Computed variants of a nanobody against a helical, charge-rich site on a DUF2383 domain-containing protein

The target was a DUF2383 domain-containing protein from Oxalobacteraceae. The site considered here poses a mixed chemical problem: acidic and basic side chains lie close together around a modest greasy patch on its helices. A binder must pair its charges with the correct partners while still covering the nonpolar surface between them. The binder was a nanobody, a single antibody domain that reaches its target through three loops, CDR1 to CDR3. The structures and the binding outcomes described below all came from a structure prediction model; none was measured.

Target sequence: MTTPDDAAQRAQLNALARGLRDLHKQLLHIETQYFGAVGSPLELLQLVTNHPHFAWLQKLSGLMAQIDERLDEPETIAAADALVFRRAVEALIGPSEQGDMEFRAKYNALLHDAPEVVMAHGAVRQLLAAIGTAPAA

Starting nanobody sequence: QVQLQESGGGLVQPGGSLRLSCAASGTIFGNTIMGWYRQAPGKERELVASIFSNYIAVYAESVEGRFTISRDNVKNTLYLQMNSLKPEDTAMYYCRDFVRGSWGQGTQVTVSS

In silico complex, binder last:
Amino acid sequence: MTTPDDAAQRAQLNALARGLRDLHKQLLHIETQYFGAVGSPLELLQLVTNHPHFAWLQKLSGLMAQIDERLDEPETIAAADALVFRRAVEALIGPSEQGDMEFRAKYNALLHDAPEVVMAHGAVRQLLAAIGTAPAA
Amino acid sequence: QVQLQESGGGLVQPGGSLRLSCAASGTIFGNTIMGWYRQAPGKERELVASIFSNYIAVYAESVEGRFTISRDNVKNTLYLQMNSLKPEDTAMYYCRDFVRGSWGQGTQVTVSS
């Protein structure tokens, strides 16, 4: 068991999880503005869960939940494991050419419309770039 | 905990095909990130393929275009279709649940004339 490798991978994935939570928050905020008036936080939760307008975001929130679940597991996180999560996120938001085209079409439209999404996107992209580039000594 | 059991390995001639299966005994639903590794004698395990959702797959360069990962969420089963097999594909193949960190016991694939 390589403790420095495990600690490094967990630090990178924790940072990524925080960045993804912020990105998701910004995406939800702009999509809520496009949807229209929402009367309460409970109504918003029901819409995010059930309404087709928000359904595309579930691919991101599902991946976020899987990262969180992995971080709760005690088994050592190898560099290859972290790279699999990086590639899954990159399938949604880039930069790879191949990925989830439906998600990217909606996502790229919001990038053009919202400076807060652009900033959160950039922060996540920096976090992704760090994963898999510095194996533990 | 999720327990994983591979099957479908065997001896095959170069150019042949095999389909590996990985049955899970616990609950694996929806978009769990899963994958296949292989380990050739004297080498470290290497990632062969991984799948996120039913249609987003990533492959090692050495197998791209020849191998296809897929899954059946109703049967709770992961598959690896291996076509155009080469001697360098000879290895023990392992199923992995990346979310829970679980491994299968492996199934041997031998490509030999």
């Amino acid at each position: 068991m390589t403790t420095p490798d495990d600690a490094a991978q967990r630090a990178q994935l924790n940072a990524l999880a925080r960045g993804l939570r912020d990105l998701h928050k910004q995406l939800l905020h702009i999509e809520t503005q496009y949807f229209g008036a929402v009367g309460s936080p409970l109504e918003l939760l029901q819409l995010v869960t059930n309404h087709p307008h928000f359904a595309w975001l579930q691919k991101l929130s599902g991946l976020m939940a899987q990262i969180d679940e992995r971080l709760d597991e005690p088994e050592t996180i190898a560099a290859a494991d972290a790279l699999v999560f990086r590639r899954a996120v990159e399938a949604l938001i880039g930069p790879s050419e191949q990925g989830d085209m439906e998600f990217r079409a909606k996502y790229n439209a919001l990038l053009h419309d919202a400076p807060e999404v652009v900033m959160a996107h950039g922060a996540v992209r920096q976090l992704l770039a760090a994963i898999g580039t510095a194996p533990a000594a | 905990q999720v327990q994983l059991q591979e099957s479908g390995g065997g001896l095959v001639q170069p150019g042949g095909s095999l389909r590996l299966s990985c049955a899970a005994s616990g609950t694996i639903f929806g978009n769990t990130i899963m994958g296949w590794y292989r380990q050739a004698p004297g080498k470290e395990r290497e990632l062969v393929a991984s799948i996120f959702s039913n249609y987003i797959a990533v492959y090692a360069e050495s197998v791209e275009g020849r191998f296809t990962i897929s899954r059946d969420n109703v049967k709770n089963t992961l598959y690896l279709q291996m076509n155009s097999l080469k001697p360098e594909d000879t290895a023990m193949y392992y199923c992995r649940d990346f979310v829970r960190g679980s491994w299968g016991q492996g199934t041997q694939v031998t490509v030999s004339s």

Residues were numbered sequentially along each chain as shown, not by an antibody numbering scheme. On the target, the acidic residues were Glu69, Glu73, Glu75, Asp81 and Asp100, the basic ones Arg70 and Arg87, and the nonpolar patch included Val84, Phe85, Ala88 and Ala91. In the starting model, CDR3 of the binder supplied Arg96, near Glu75 and Asp81 of the target, Phe98 over Asp81 and Val84, and Arg100 beside Glu69. CDR1 lay near target Gln66 and Phe85, and CDR2 ran along Val84, Arg87, Ala88 and Asp100. Each variant below was compared with the running best, the most favorable design up to that point.

The first variant carried Val58 to Lys in CDR2. Val58 of the binder had rested against Arg87 of the target. Modelled with this mutation, the binder was predicted to outperform the running best in binding the target, and it became the new running best. Lys58 still lay along Arg87, so the listed contacts do not explain the gain, and two positive charges side by side would not ordinarily be expected to help.

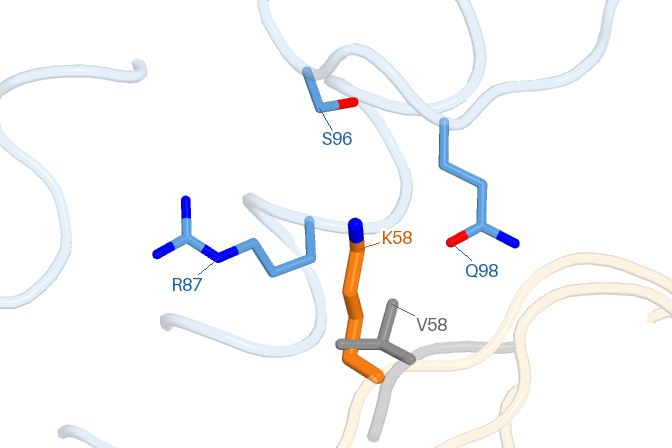
Close-up of Val58 to Lys, with the old side chain in gray, the new one in orange and target residues Arg87, Ser96 and Gln98 in blue. Throughout, dashed lines are the polar contacts of just the one model drawn; the text goes by what most predictions agree on, which may be fewer bonds.

The next variant carried Ser53 to Pro, also in CDR2. Ser53 had made no lasting contact with the target. The mutation likely makes the binder much looser than the running best, by prediction, and it was not carried forward. The model no longer placed the binder dependably. Since Ser53 had little contact to lose, the harm may have come from proline's rigidity within the loop.

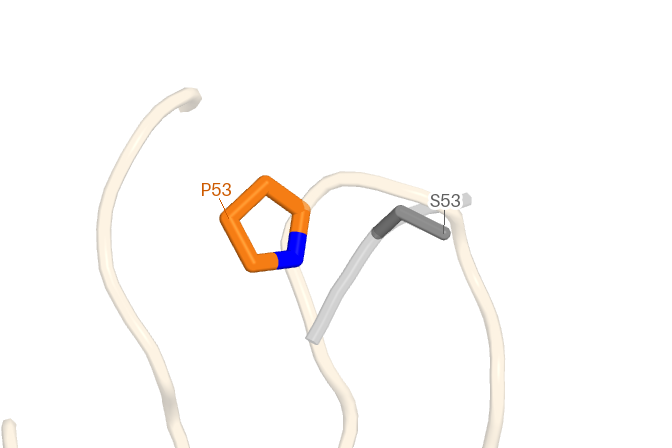
Close-up of Ser53 to Pro, where no target residue is close enough to be drawn.

In CDR3, Arg96 to Gln was then tried. Arg96 of the binder had formed salt bridges with Glu75 and Asp81 of the target, although it also sat near the like-charged Arg70. Arg96 to Gln, predicted call: far worse. The running best was kept. No reliable placement was obtained for the variant. Glutamine is polar but uncharged, so the loss of both salt bridges is the probable reason.

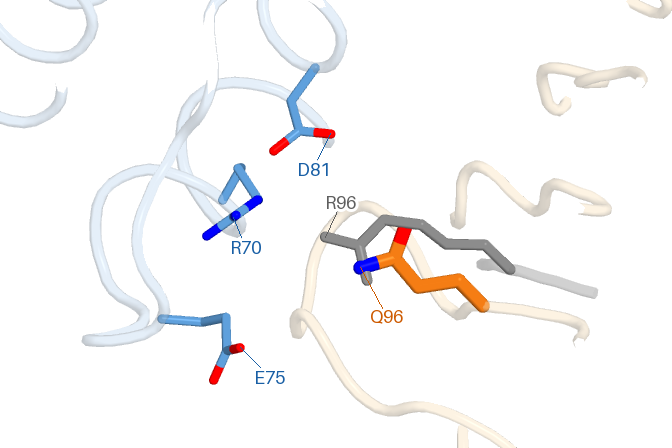
Close-up of Arg96 to Gln, with target residues Arg70, Glu75 and Asp81.

A double variant combined Phe52 to Val with Ser53 to Pro in CDR2. Phe52 had lain against Ala88 of the target, while Ser53 again had no steady partner. Carrying both mutations, the binder was predicted to underperform the running best, which therefore stood. Val52 kept the contact with Ala88, Pro53 gained none, and the neighboring Asn54 of the binder picked up a hydrogen bond to Asp100. These contacts do not account for the loss. Ser53 to Pro had been harmful alone, but the share due to Phe52 to Val could not be separated.

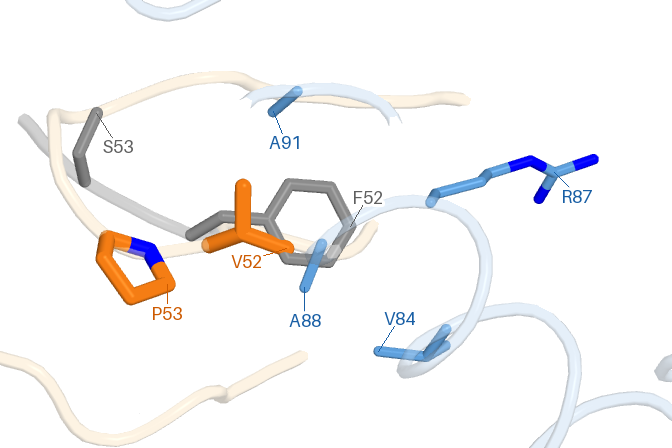
Close-up of Phe52 to Val with Ser53 to Pro, with target residues Val84, Arg87, Ala88 and Ala91.

In CDR1, Ile33 to Pro was examined next. The backbone of Ile33 had hydrogen-bonded to Gln66 of the target, and its side chain had covered Phe85. The mutation likely makes a looser binder than the running best, according to the model, and it was set aside. Pro33 touched Val84 instead, and Val99 of the binder moved onto Phe85, but the backbone hydrogen bonds from both Asn31 and residue 33 to Gln66 disappeared. Losing those polar contacts probably outweighed the new nonpolar ones.

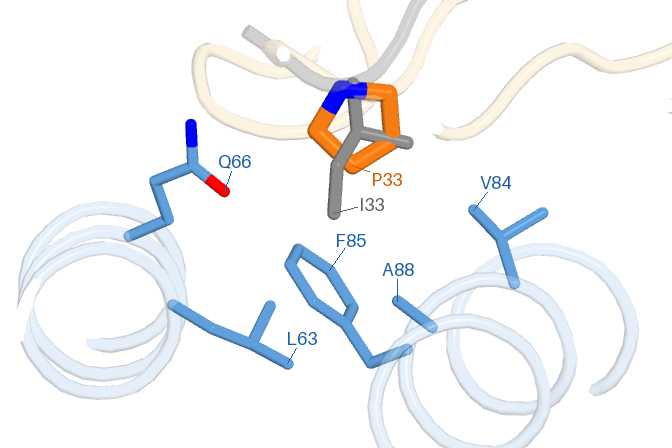
Close-up of Ile33 to Pro, with target residues Leu63, Gln66, Val84, Phe85 and Ala88.

Another double variant paired Thr32 to Ser in CDR1 with Ser53 to Pro in CDR2. Thr32 had only grazed Gln66 of the target, and Ser53 had no steady contact. Thr32 to Ser with Ser53 to Pro, predicted call: far worse. The running best was unchanged. The binder's placement became unreliable, as it had with Ser53 to Pro alone. That mutation is therefore the likelier cause, though this pair did not itself test Thr32 to Ser separately.

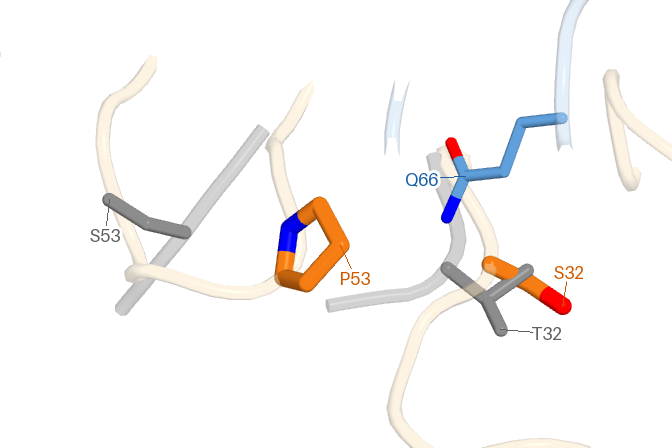
Close-up of Thr32 to Ser with Ser53 to Pro, with target residue Gln66.

Phe52 to Val was then combined with Ala57 to Pro, both in CDR2. Phe52 had rested on Ala88 of the target, and Ala57 had come only marginally close to Gln98. With this pair, the binder was predicted to outperform the running best, and the design was carried forward with both mutations. Val52 now touched Arg87 as well as Ala88, and Pro57 lay loosely near Arg87. Elsewhere in the binder, Ser50 gained a hydrogen bond to Arg87 and Ile33 reached Val84, while the backbone bond from Ile33 to Gln66 was lost. The fuller engagement of Arg87 may have contributed, but the credit cannot be divided between the two mutations.

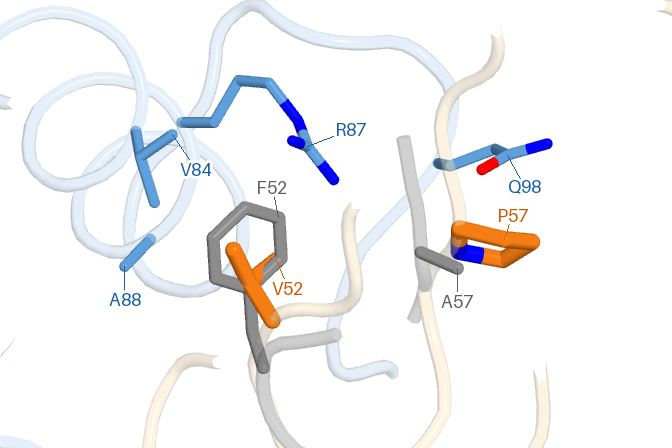
Close-up of Phe52 to Val with Ala57 to Pro, with target residues Val84, Arg87, Ala88 and Gln98.

The following variant returned to CDR3 with Arg96 to Glu. Arg96 still held its salt bridges to Glu75 and Asp81 of the target, with Arg70 nearby. The mutation likely makes the binder far looser than the running best, as modelled, and it was not retained. The model gave no trustworthy placement. The reversed charge would face two acidic residues, and that repulsion probably outweighed any attraction to Arg70.

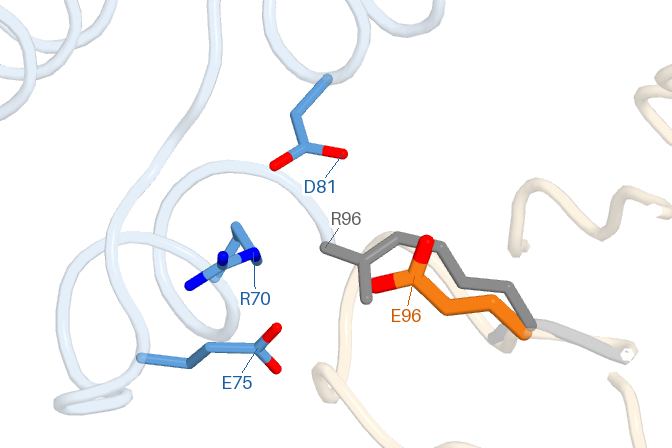
Close-up of Arg96 to Glu, laid onto the earlier design's pose, with target residues Arg70, Glu75 and Asp81.

Ile51 to Glu in CDR2 and Gly101 to Leu in CDR3 were introduced together. Ile51 had no steady contact with the target, and Gly101 had only skimmed Arg70 and Glu75. Ile51 to Glu with Gly101 to Leu, predicted call: far worse. The running best remained in place. The placement was again undependable, and the contacts do not show which mutation was responsible. A charge in place of a greasy residue and a bulky side chain in place of glycine are both plausible causes.

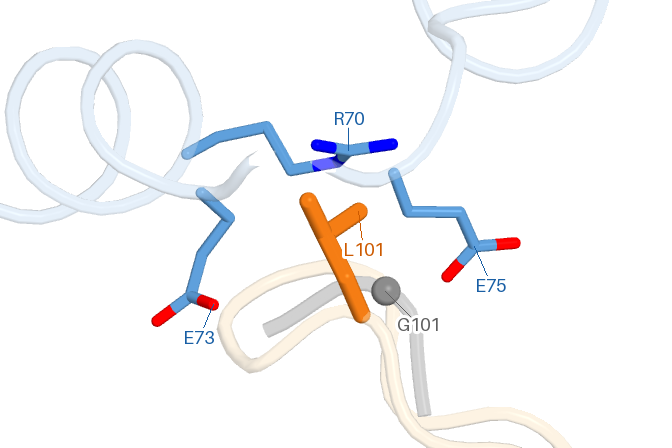
Close-up of Gly101 to Leu, laid onto the earlier design's pose, with target residues Arg70, Glu73 and Glu75.

Arg100 to Leu tested another CDR3 position. Arg100 had lain against Glu69 of the target and formed a salt bridge with it. Modelled with leucine here, the binder was predicted to underperform the running best, which was retained. Leu100 still touched Glu69, but it carries no charge to pair with the acid, and the missing salt bridge is the likely reason for the loss.

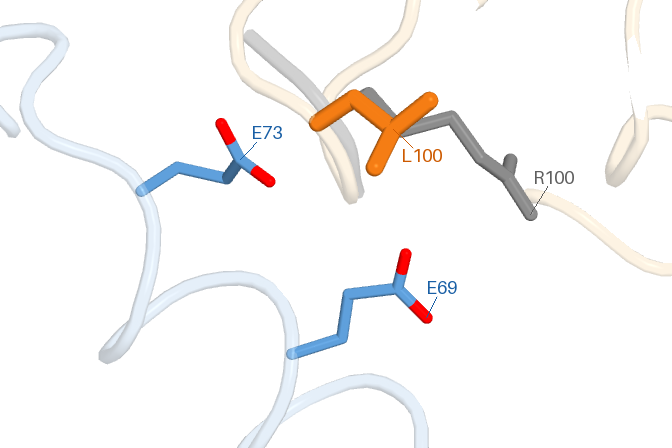
Close-up of Arg100 to Leu, with target residues Glu69 and Glu73.

Phe98 to Arg followed, in the middle of CDR3. The side chain of Phe98 had covered Asp81 and Val84 of the target, and its backbone had hydrogen-bonded to Arg70. The mutation likely makes a much looser binder than the running best, on the model's prediction, and it was dropped. No dependable placement emerged. Asp81 might have welcomed a positive charge, but arginine is a poor substitute for an aromatic ring against Val84, which may explain the result.

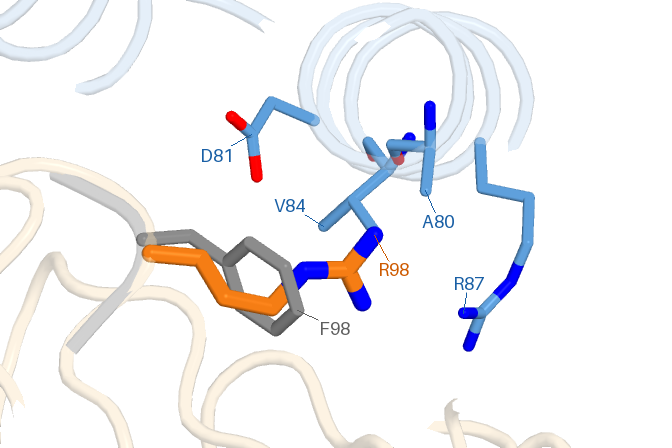
Close-up of Phe98 to Arg, laid onto the earlier design's pose, with target residues Ala80, Asp81, Val84 and Arg87.

Ser53 to Asp came next in CDR2. In the running best, Ser53 came only loosely near Ala88 and Ala91 of the target. Ser53 to Asp, predicted call: far worse. The mutation was not kept. Asp53 was placed close to Asp100 of the target, and repulsion between the two negative charges is a likely cause.

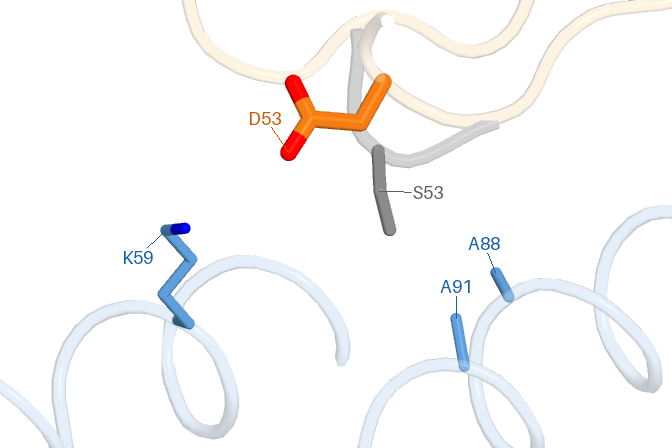
Close-up of Ser53 to Asp, with target residues Lys59, Ala88 and Ala91.

A CDR3 pair, Arg100 to Gly with Gly101 to Asn, was then modelled. Arg100 had its salt bridge to Glu69 of the target, and Gly101 passed near Arg70 and Glu75. Carrying both mutations, the binder was predicted to underperform the running best by a wide margin, and the earlier design stood. The placement could not be trusted. Glycine removes the charge that met Glu69, which probably contributed, but the effect of Asn101 was not isolated.

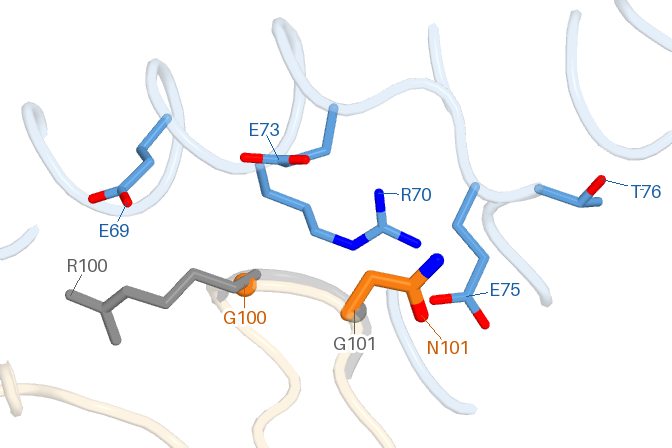
Close-up of Arg100 to Gly with Gly101 to Asn, laid onto the earlier design's pose, with target residues Glu69, Arg70, Glu73, Glu75 and Thr76.

Phe98 to Tyr made a smaller change at the CDR3 position that covered Asp81 and Val84 of the target. It likely makes the binder looser than the running best, by the same kind of prediction, and it was not adopted. Tyr98 kept both contacts and the backbone hydrogen bond to Arg70, and even added Phe85. The contacts therefore do not explain the loss; the only chemical difference is an added polar hydroxyl.

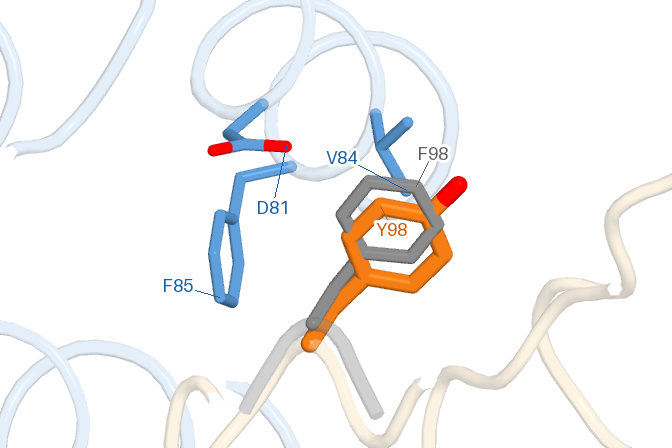
Close-up of Phe98 to Tyr, with target residues Asp81, Val84 and Phe85.

Ile33 to Pro was modelled again, now in the design carrying Lys58, Val52 and Pro57. In this setting Ile33 touched Val84 and Phe85 of the target but no longer bonded to Gln66. Ile33 to Pro, predicted call: better. It became part of the new running best. Pro33 kept Val84 and gave up Phe85. One possible reason for the change from the earlier result is that the hydrogen bond at this position was already absent, leaving proline less to lose.

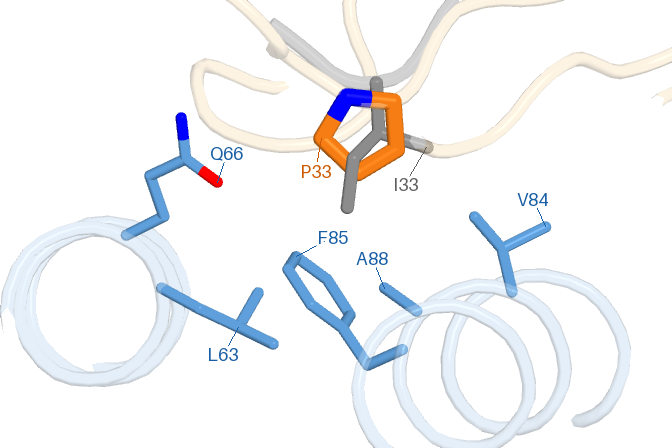
Close-up of Ile33 to Pro, with target residues Leu63, Gln66, Val84, Phe85 and Ala88.

Thr32 to Ser was also modelled alone in CDR1, where Thr32 lay at the edge of contact with Gln66 of the target. With serine there, the binder was predicted to match the running best, which was left unchanged. Ser32 kept the same slight contact. Both residues are small and carry a hydroxyl, consistent with the lack of any clear difference.

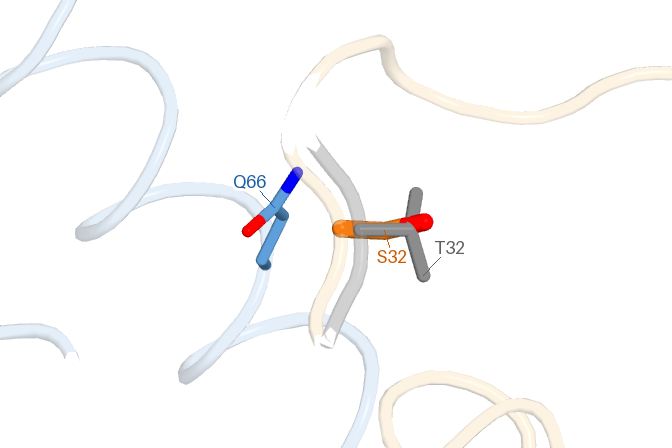
Close-up of Thr32 to Ser, with target residue Gln66.

The overall best design thus carried Ile33 to Pro, Phe52 to Val, Ala57 to Pro and Val58 to Lys, and it was predicted to bind far better than the starting nanobody.

Final nanobody sequence: QVQLQESGGGLVQPGGSLRLSCAASGTIFGNTPMGWYRQAPGKERELVASIVSNYIPKYAESVEGRFTISRDNVKNTLYLQMNSLKPEDTAMYYCRDFVRGSWGQGTQVTVSS

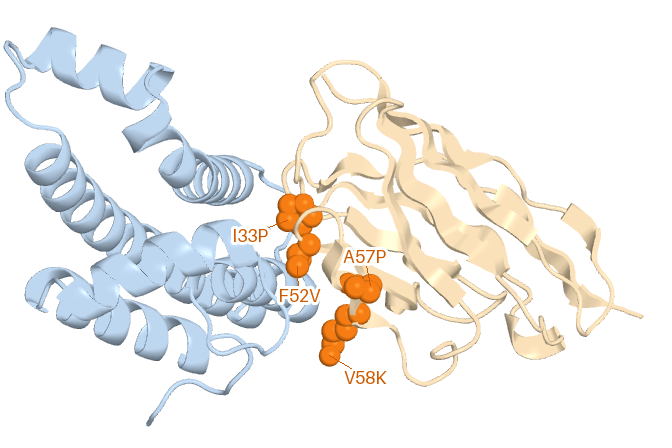
The whole final complex, with the target in pale blue, the binder in pale orange and the side chains that differ from the start as orange spheres.

Taken together, the predictions favor a binder whose CDR3 matches this target's charges. Position 96 called for arginine, facing Glu75 and Asp81; neutral or acidic replacements were strongly disfavored. Position 100 also favored arginine, opposite Glu69. Position 98 favored phenylalanine over Asp81 and Val84, since arginine fared far worse and even tyrosine was weaker. In CDR2, lysine was preferred to valine at position 58, beside Arg87, for reasons the contacts leave open. Valine at position 52 was favorable only together with proline at 57, so their separate contributions remain unknown. Position 53 was best left as serine: aspartate was strongly disfavored near Asp100, and every variant with proline there lost ground. In CDR1, serine served as well as threonine at position 32, while proline at 33 depended on the rest of the design. What to avoid, on these predictions, is acidic charge facing the target's acids, loss of the arginines that pair with them, and rigid proline at position 53. Changes at Gly101 appeared only in strongly disfavored pairs, so caution there is reasonable but unproven.